A tryptophan on a short helix marked one edge of the site on this target, a PIN domain-containing protein from Phenylobacterium aquaticum. Beside it ran a long helix mixing nonpolar and charged side chains.

Target sequence: MILGLDTRVVMALLSGAEPHYRRRLDEARALGAQACLSSIVLNELALAALKGPRVDQDLMRIDALVGEIEVEAWTAEDALAAARLRMELERDGQGIGAFDTLVAGQALSRGWTLVTTDAWAFLRVKGLALLDWSDPAGARDYSEAALARRMKAALVSGDR

Starting binder, an 81-residue minibinder: SMNKHEQLIAFQKDLEEFEKAQREEGLSLKKNYRIAKRFAQKFPLLKSVQEAAEEAMLELVKKMGYDSVEEYEADNDDDDD

Here is the predicted structure of the unmutated complex.
Amino acid sequence: MILGLDTRVVMALLSGAEPHYRRRLDEARALGAQACLSSIVLNELALAALKGPRVDQDLMRIDALVGEIEVEAWTAEDALAAARLRMELERDGQGIGAFDTLVAGQALSRGWTLVTTDAWAFLRVKGLALLDWSDPAGARDYSEAALARRMKAALVSGDR
Amino acid sequence: SMNKHEQLIAFQKDLEEFEKAQREEGLSLKKNYRIAKRFAQKFPLLKSVQEAAEEAMLELVKKMGYDSVEEYEADNDDDDD
């Protein structure tokens, strides 16, 4: 299983302020998953560093990160997949933002599970496997089976 | 008719709305039973959802003092829809 990390997940790893992101990454790797990030995500990280108050420090942190986590090149196949996705979403009035569309399109093209801090934003992308690492208590799985278990737990938790 | 993917999106939306209502209002066992029944019926292509909702219906009627869904519905003159 290959995990494509979105920009907000990678920023959380770089900041270290929320240690559960590193824990989720370590747990996934222990189970045999590979983590990567798109060159599009790297572009966003670098831009944020260049606009921020600590350019040299932030660029050094990004350099260390790309020594640890594979950066996947943007290819012609990725570009075509992202274009088809964007056209489909815009026809349905369900746009998700330009960079999110590129990253989701690459995840579809490559068969990655996209790891995000906001799976709700990506739920309209048909066929996209999603993990949401934002909850410190546990990763949220948006598969039918996981949502069904979550529904049942909420329904039967009452005692009135 | 909605395909399976469209049903999954609609189910996720309804689930979030229910979870919000449960947090904010604290819904009754009878209300949760009606919601479970709606989940069991609204998404026919989501077999895991249908099965889990039917299991929830049974657990809820047992919490309300009934031995079965049939017994509960006979006694409660089902005027929900």

All structures and binding effects here were computed, and none was measured. The binder's first three helices met the target at Trp120 and along the helix from Glu144 to Val156. Residues numbered 120 and above belong to the target, and the rest to the binder. The starting binder was the first lead.

## Design 1

Predicted binding after Q12L/E19K/F39N/L46M remained comparable. In helix 1, Leu12 kept the glutamine's contacts with target Leu123 and Leu147 and added Trp120 and Tyr142. Lys19 gave up a salt bridge to Arg150 and sat near like charges, but hydrogen-bonded to the Arg160 backbone. Asn39 still touched Met151, and Met46 still touched Glu144. Gains and losses may have cancelled, and the lead stayed.

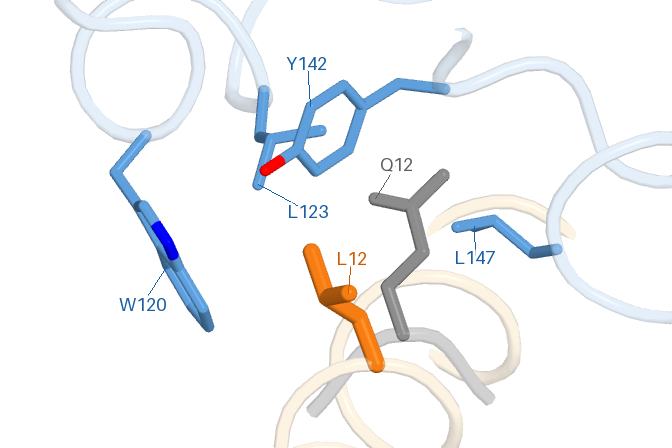
Q12L with target Trp120, Leu123, Tyr142 and Leu147, the old side chain in gray, the new in orange and target residues in blue. These views use one predicted model apiece and draw its polar contacts as dashes; the discussion ignores those that don't recur across predictions.

## Design 2

L8I/F39L left predicted affinity about as it was. Leu8 in helix 1 had rested on target Glu144, whereas Ile8 only grazed Leu123, Tyr142 and Leu147. In helix 2, Leu39 kept the contact with Met151, suggesting again that no aromatic ring was needed there. Neither mutation was kept.

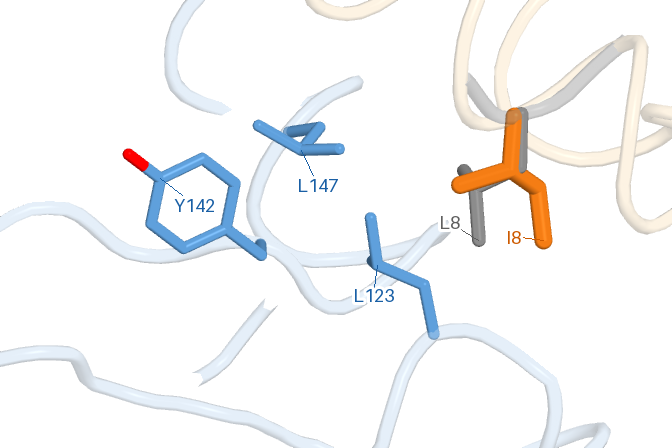
L8I with target Leu123, Tyr142 and Leu147, the old binder overlaid on the new pose.

## Design 3

With K4N/A36V, predicted affinity fell sharply. The complex could not be modelled reliably, so only the old contacts offered clues. Neutral asparagine could not replace the salt bridge from Lys4 to target Glu144, and branched valine may have crowded Leu155 where Ala36 had fitted. Both mutations were dropped.

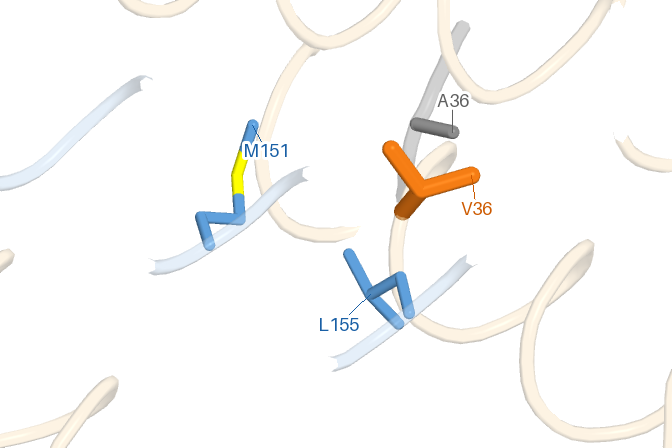
A36V with target Met151 and Leu155.

## Design 4

For K4E/E25V/I35T/L45K, the computed verdict was strongly unfavorable, and the binder's placement was uncertain. Glu4 would have put a negative charge beside target Glu144, and Thr35 offered Leu155 less nonpolar surface than isoleucine. Glu25 had only brushed Arg160 and Leu45 had no consistent partner, so positions 4 and 35 were the likelier causes. The lead stood.

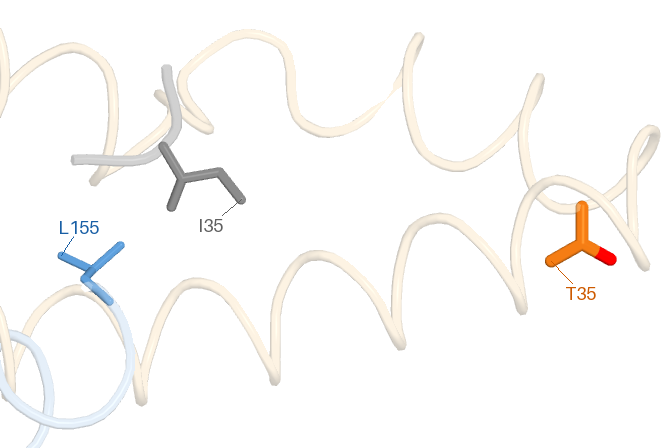
I35T with target Leu155, the variant overlaid on the earlier design's pose.

## Design 5

Introducing E16H/E19R/L27A/L29N kept predicted affinity roughly level. Arg19, like the earlier lysine, traded the salt bridge with target Arg150 for a hydrogen bond to the Arg160 backbone, despite nearby positive charges. His16 lost the faint contacts with Trp120 and Arg150, and Ala27 remained marginal. Asn29 let go of Gly158 to Arg160, suggesting that holding this tail mattered little. Nothing was carried forward.

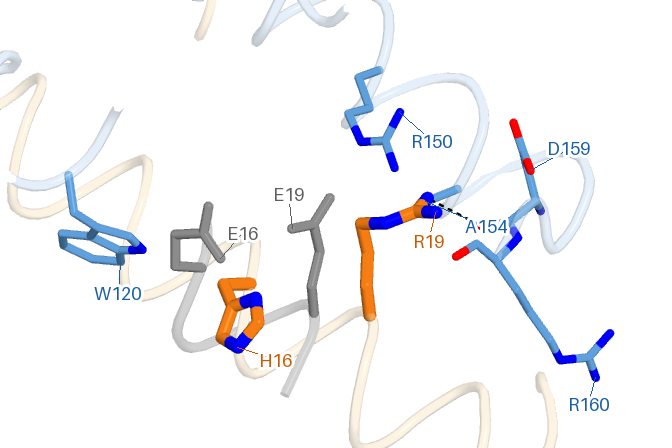
E19R and E16H with target Trp120, Arg150, Ala154, Asp159 and Arg160.

## Design 6

Modelled binding after K13E/F39W/E55Y/A56R deteriorated greatly, leaving no trustworthy complex. Lys13 had lain against target Trp120, and Glu55 had formed a salt bridge with Lys152. Trp39 and Arg56 added bulk where the binder met Met151 and Leu155. Lost charge pairing and crowding were both plausible causes, and the design was set aside.

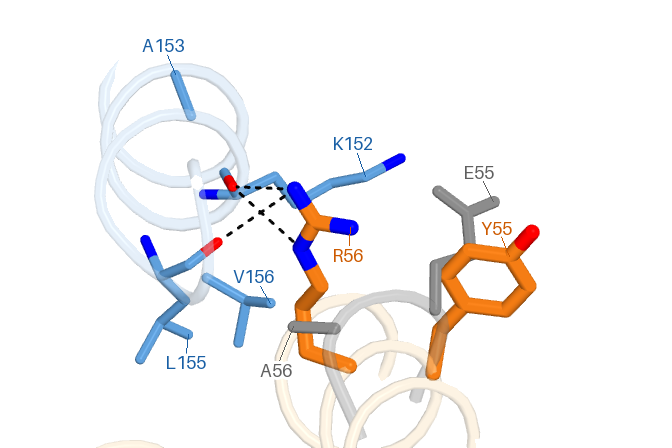
A56R and E55Y with target Lys152, Ala153, Leu155 and Val156.

## Design 7

E19D/Q22M/A56S/L60I weakened predicted affinity severely, with no dependable binding geometry. Methionine could not repeat Gln22's hydrogen bond to the target's Ala154 backbone, and Ser56 brought a hydroxyl toward nonpolar Leu155. The shorter Asp19 may have missed Arg150, though that bridge had been expendable before. Leu60 had only skimmed Leu155 and Val156. The lead was unchanged.

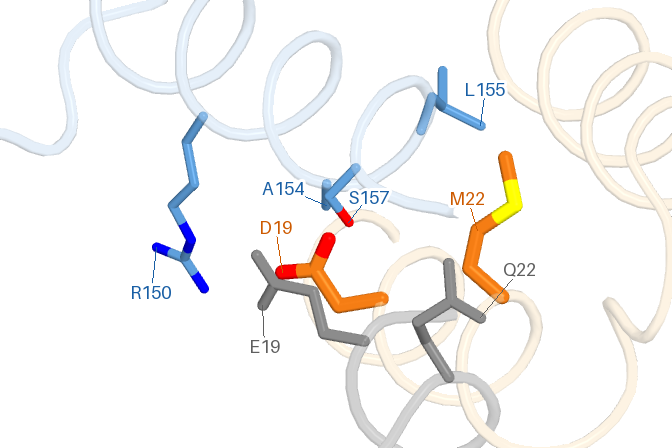
E19D and Q22M with target Arg150, Ala154, Leu155 and Ser157, the variant overlaid on the earlier design's pose.

## Design 8

Under L29T/K47A, predicted affinity held steady. Thr29 kept only a trace of leucine's contact with the target's tail, at Asp159. At the start of helix 3, Ala47 preserved the hydrogen bond to Glu144, which came from the binder's backbone and needed no lysine side chain. The starting binder remained the current lead.

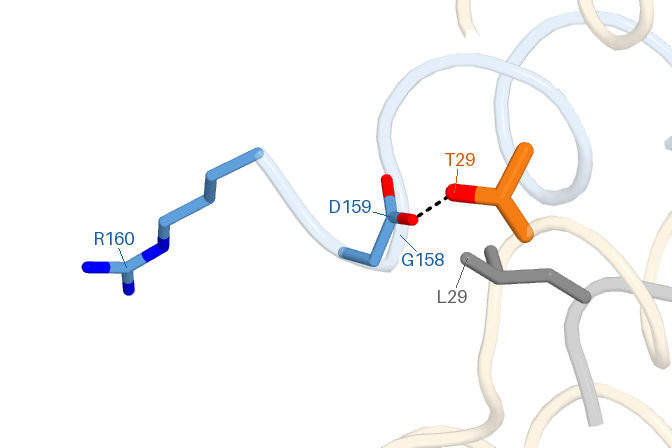
L29T with target Gly158, Asp159 and Arg160.

## Design 9

For Q12A/A52D, the computed verdict was favorable. Ala12 left target Leu123 and Leu147 and met Trp120. In helix 3, Asp52 kept the Ala148 contact, reached Lys152 and hydrogen-bonded to the Arg149 backbone. Elsewhere, binder Phe11 gained Ala148, Leu15 gained Leu147 and Glu16 hydrogen-bonded to Tyr142.

The smaller residue may have let helix 1 settle closer, while the acid suited a basic stretch of the target. Their contributions could not be separated, and both entered the current lead.

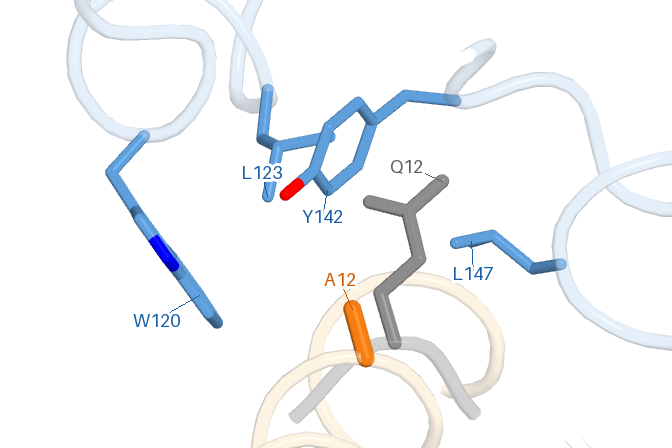
Q12A with target Trp120, Leu123, Tyr142 and Leu147.

## Design 10

Introducing F11L/K47P raised predicted affinity. Leu11 kept target Leu147 but lost Ala148 and Met151. Pro47, lacking an amide hydrogen, gave up the backbone bond to Glu144, while neighboring Ser48 gained a hydrogen bond to that glutamate. Proline often suits a helix's first turn and may have steadied it, but the contacts did not clearly explain the gain. This became the current lead.

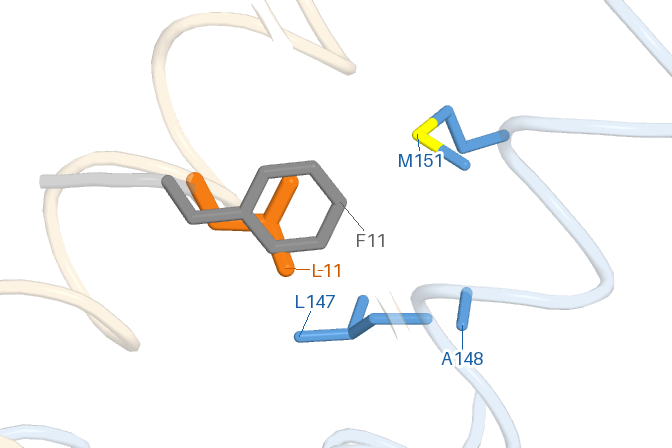
F11L with target Leu147, Ala148 and Met151.

## Design 11

Predicted binding after A12I/A36V deteriorated markedly. Ile12 added target Leu123 and Leu147 to alanine's contacts with Trp120 and Tyr142, and Val36 still touched Leu155. Binder Ala53 lost Met151, and Glu19 lost a salt bridge to Arg140. Since leucine had been tolerated at position 12 and A36V had now featured in two steep declines, crowding at position 36 was the stronger suspect, though unproven. Both alanines stayed.

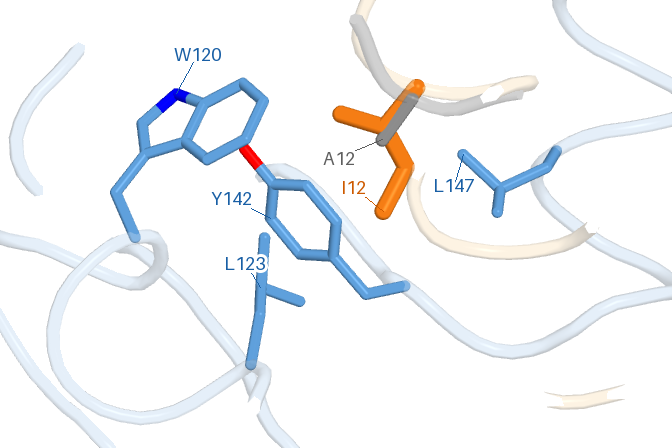
A12I with target Trp120, Leu123, Tyr142 and Leu147.

## Design 12

K13L/L46F weakened predicted affinity. Leu13 still lay on target Trp120, but without a positive charge to attract the ring. Phe46, in the loop before helix 3, still touched Glu144, yet that glutamate lost its salt bridge with Lys4 and its bond to the Ser48 backbone. The larger ring may have disturbed this polar cluster. The current lead was retained.

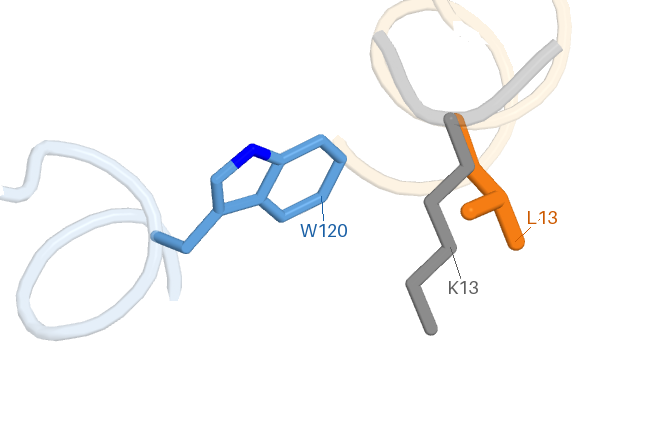
K13L with target Trp120.

## Design 13

With P47K/D52L, predicted affinity fell. Lys47 regained its backbone bond to target Glu144, while Ser48 lost its more recently gained bond there. Leu52 touched Ala148, Arg149 and Lys152, more of the target than aspartate had, but offered these basic residues no opposite charge. The result was consistent with a benefit from Pro47, Asp52 or both, and both were retained.

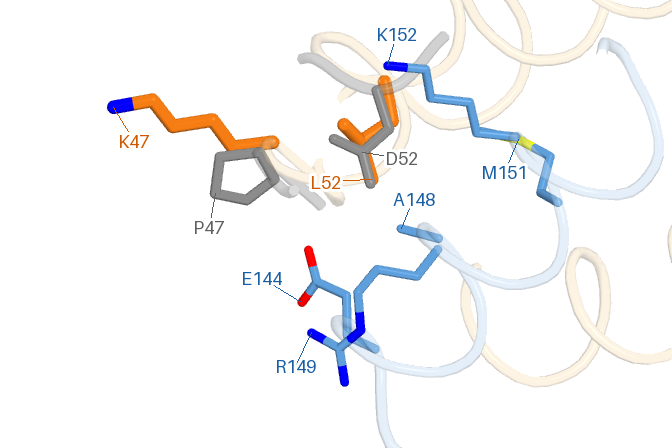
D52L and P47K with target Glu144, Ala148, Arg149, Met151 and Lys152.

## Design 14

For K13R/E16R/S28G/E55A, the computed verdict was strongly unfavorable. Arg13 and Arg16 both stayed against target Trp120, and Gly28 remained peripheral. However, Glu16's salt bridge to Arg150 and Glu55's to Lys152 disappeared, and Ala12 lost Trp120. Removing acids and adding positive charge opposite a basic surface probably caused much of the decline. The current lead stood.

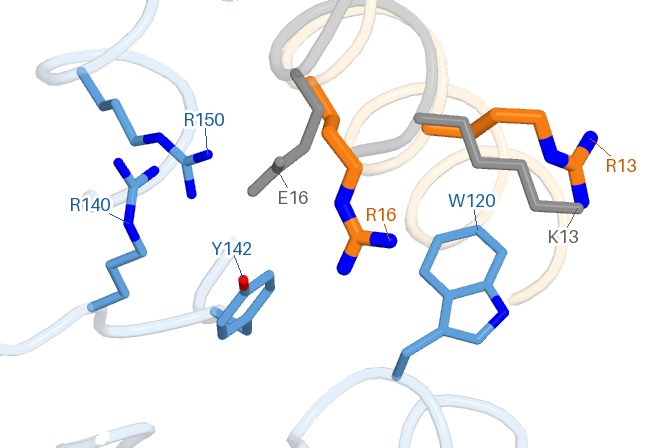
E16R and K13R with target Trp120, Arg140, Tyr142 and Arg150.

## Design 15

Introducing N3T/L11F/K63Q/D75A raised predicted affinity. The restored Phe11 again covered target Leu147, Ala148 and Met151, while Leu15 regained Leu147 and Glu16 its bond to Tyr142. Gln63 kept the hydrogen bond to the Val156 backbone without lysine's charge. Thr3 and Ala75, the latter in helix 4, had no lasting target contact.

Fuller packing may have helped, but the reverse swap at position 11 had also accompanied a gain, so phenylalanine could not be credited alone. All four mutations were kept.

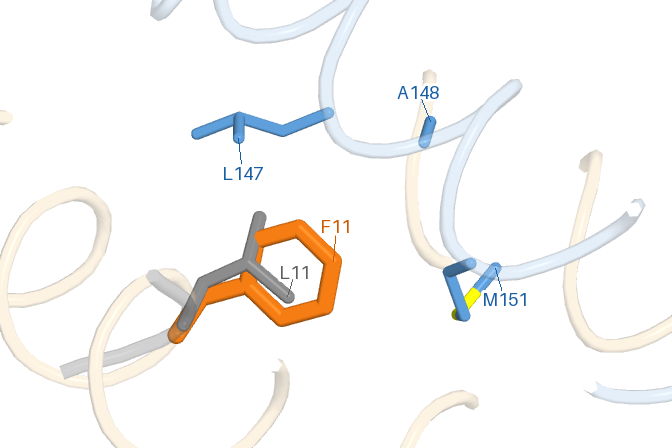
L11F with target Leu147, Ala148 and Met151.

## What the predictions favor

Design 15 was the best overall, with a confidently modelled interface and far better predicted binding than the start. It carried N3T/Q12A/K47P/A52D/K63Q/D75A.

Final sequence: SMTKHEQLIAFAKDLEEFEKAQREEGLSLKKNYRIAKRFAQKFPLLPSVQEDAEEAMLELVKQMGYDSVEEYEAANDDDDD

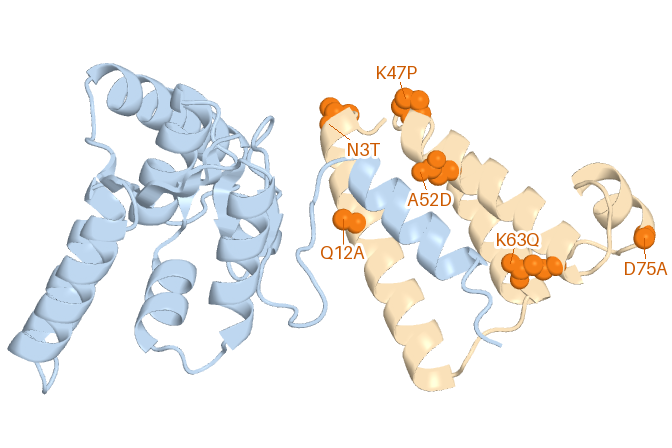
The whole final complex, with the target in pale blue, the binder in pale orange and side chains that differ from the start as orange spheres.

Mutations always came in groups, so preferences at single positions remained inferences. The predictions favored a nonpolar core against target Leu147, Met151 and Leu155, formed by binder Phe11 (or leucine), Leu15, Phe18 and Ile35, with small alanines at 36 and 56. Target Trp120 was best met by Ala12 and Lys13.

Around that core, they favored complementary charge: binder Glu16 facing Arg150, Asp52 and Glu55 near Lys152, and Lys4 paired with Glu144. Ser48, following Pro47, also held Glu144, while the amides of Gln22, Asn32 and Gln63 bonded to the target backbone from Ala154 to Val156. Binder positions 19, 29 and 39 tolerated several substitutions.

The predictions argued against replacing Lys4 or Lys13, enlarging Ala36 or Leu46, changing Ala56, and stripping the acids from positions 52 and 55 or from the lead's position 16. Extra nonpolar contact alone did not reliably improve predicted binding.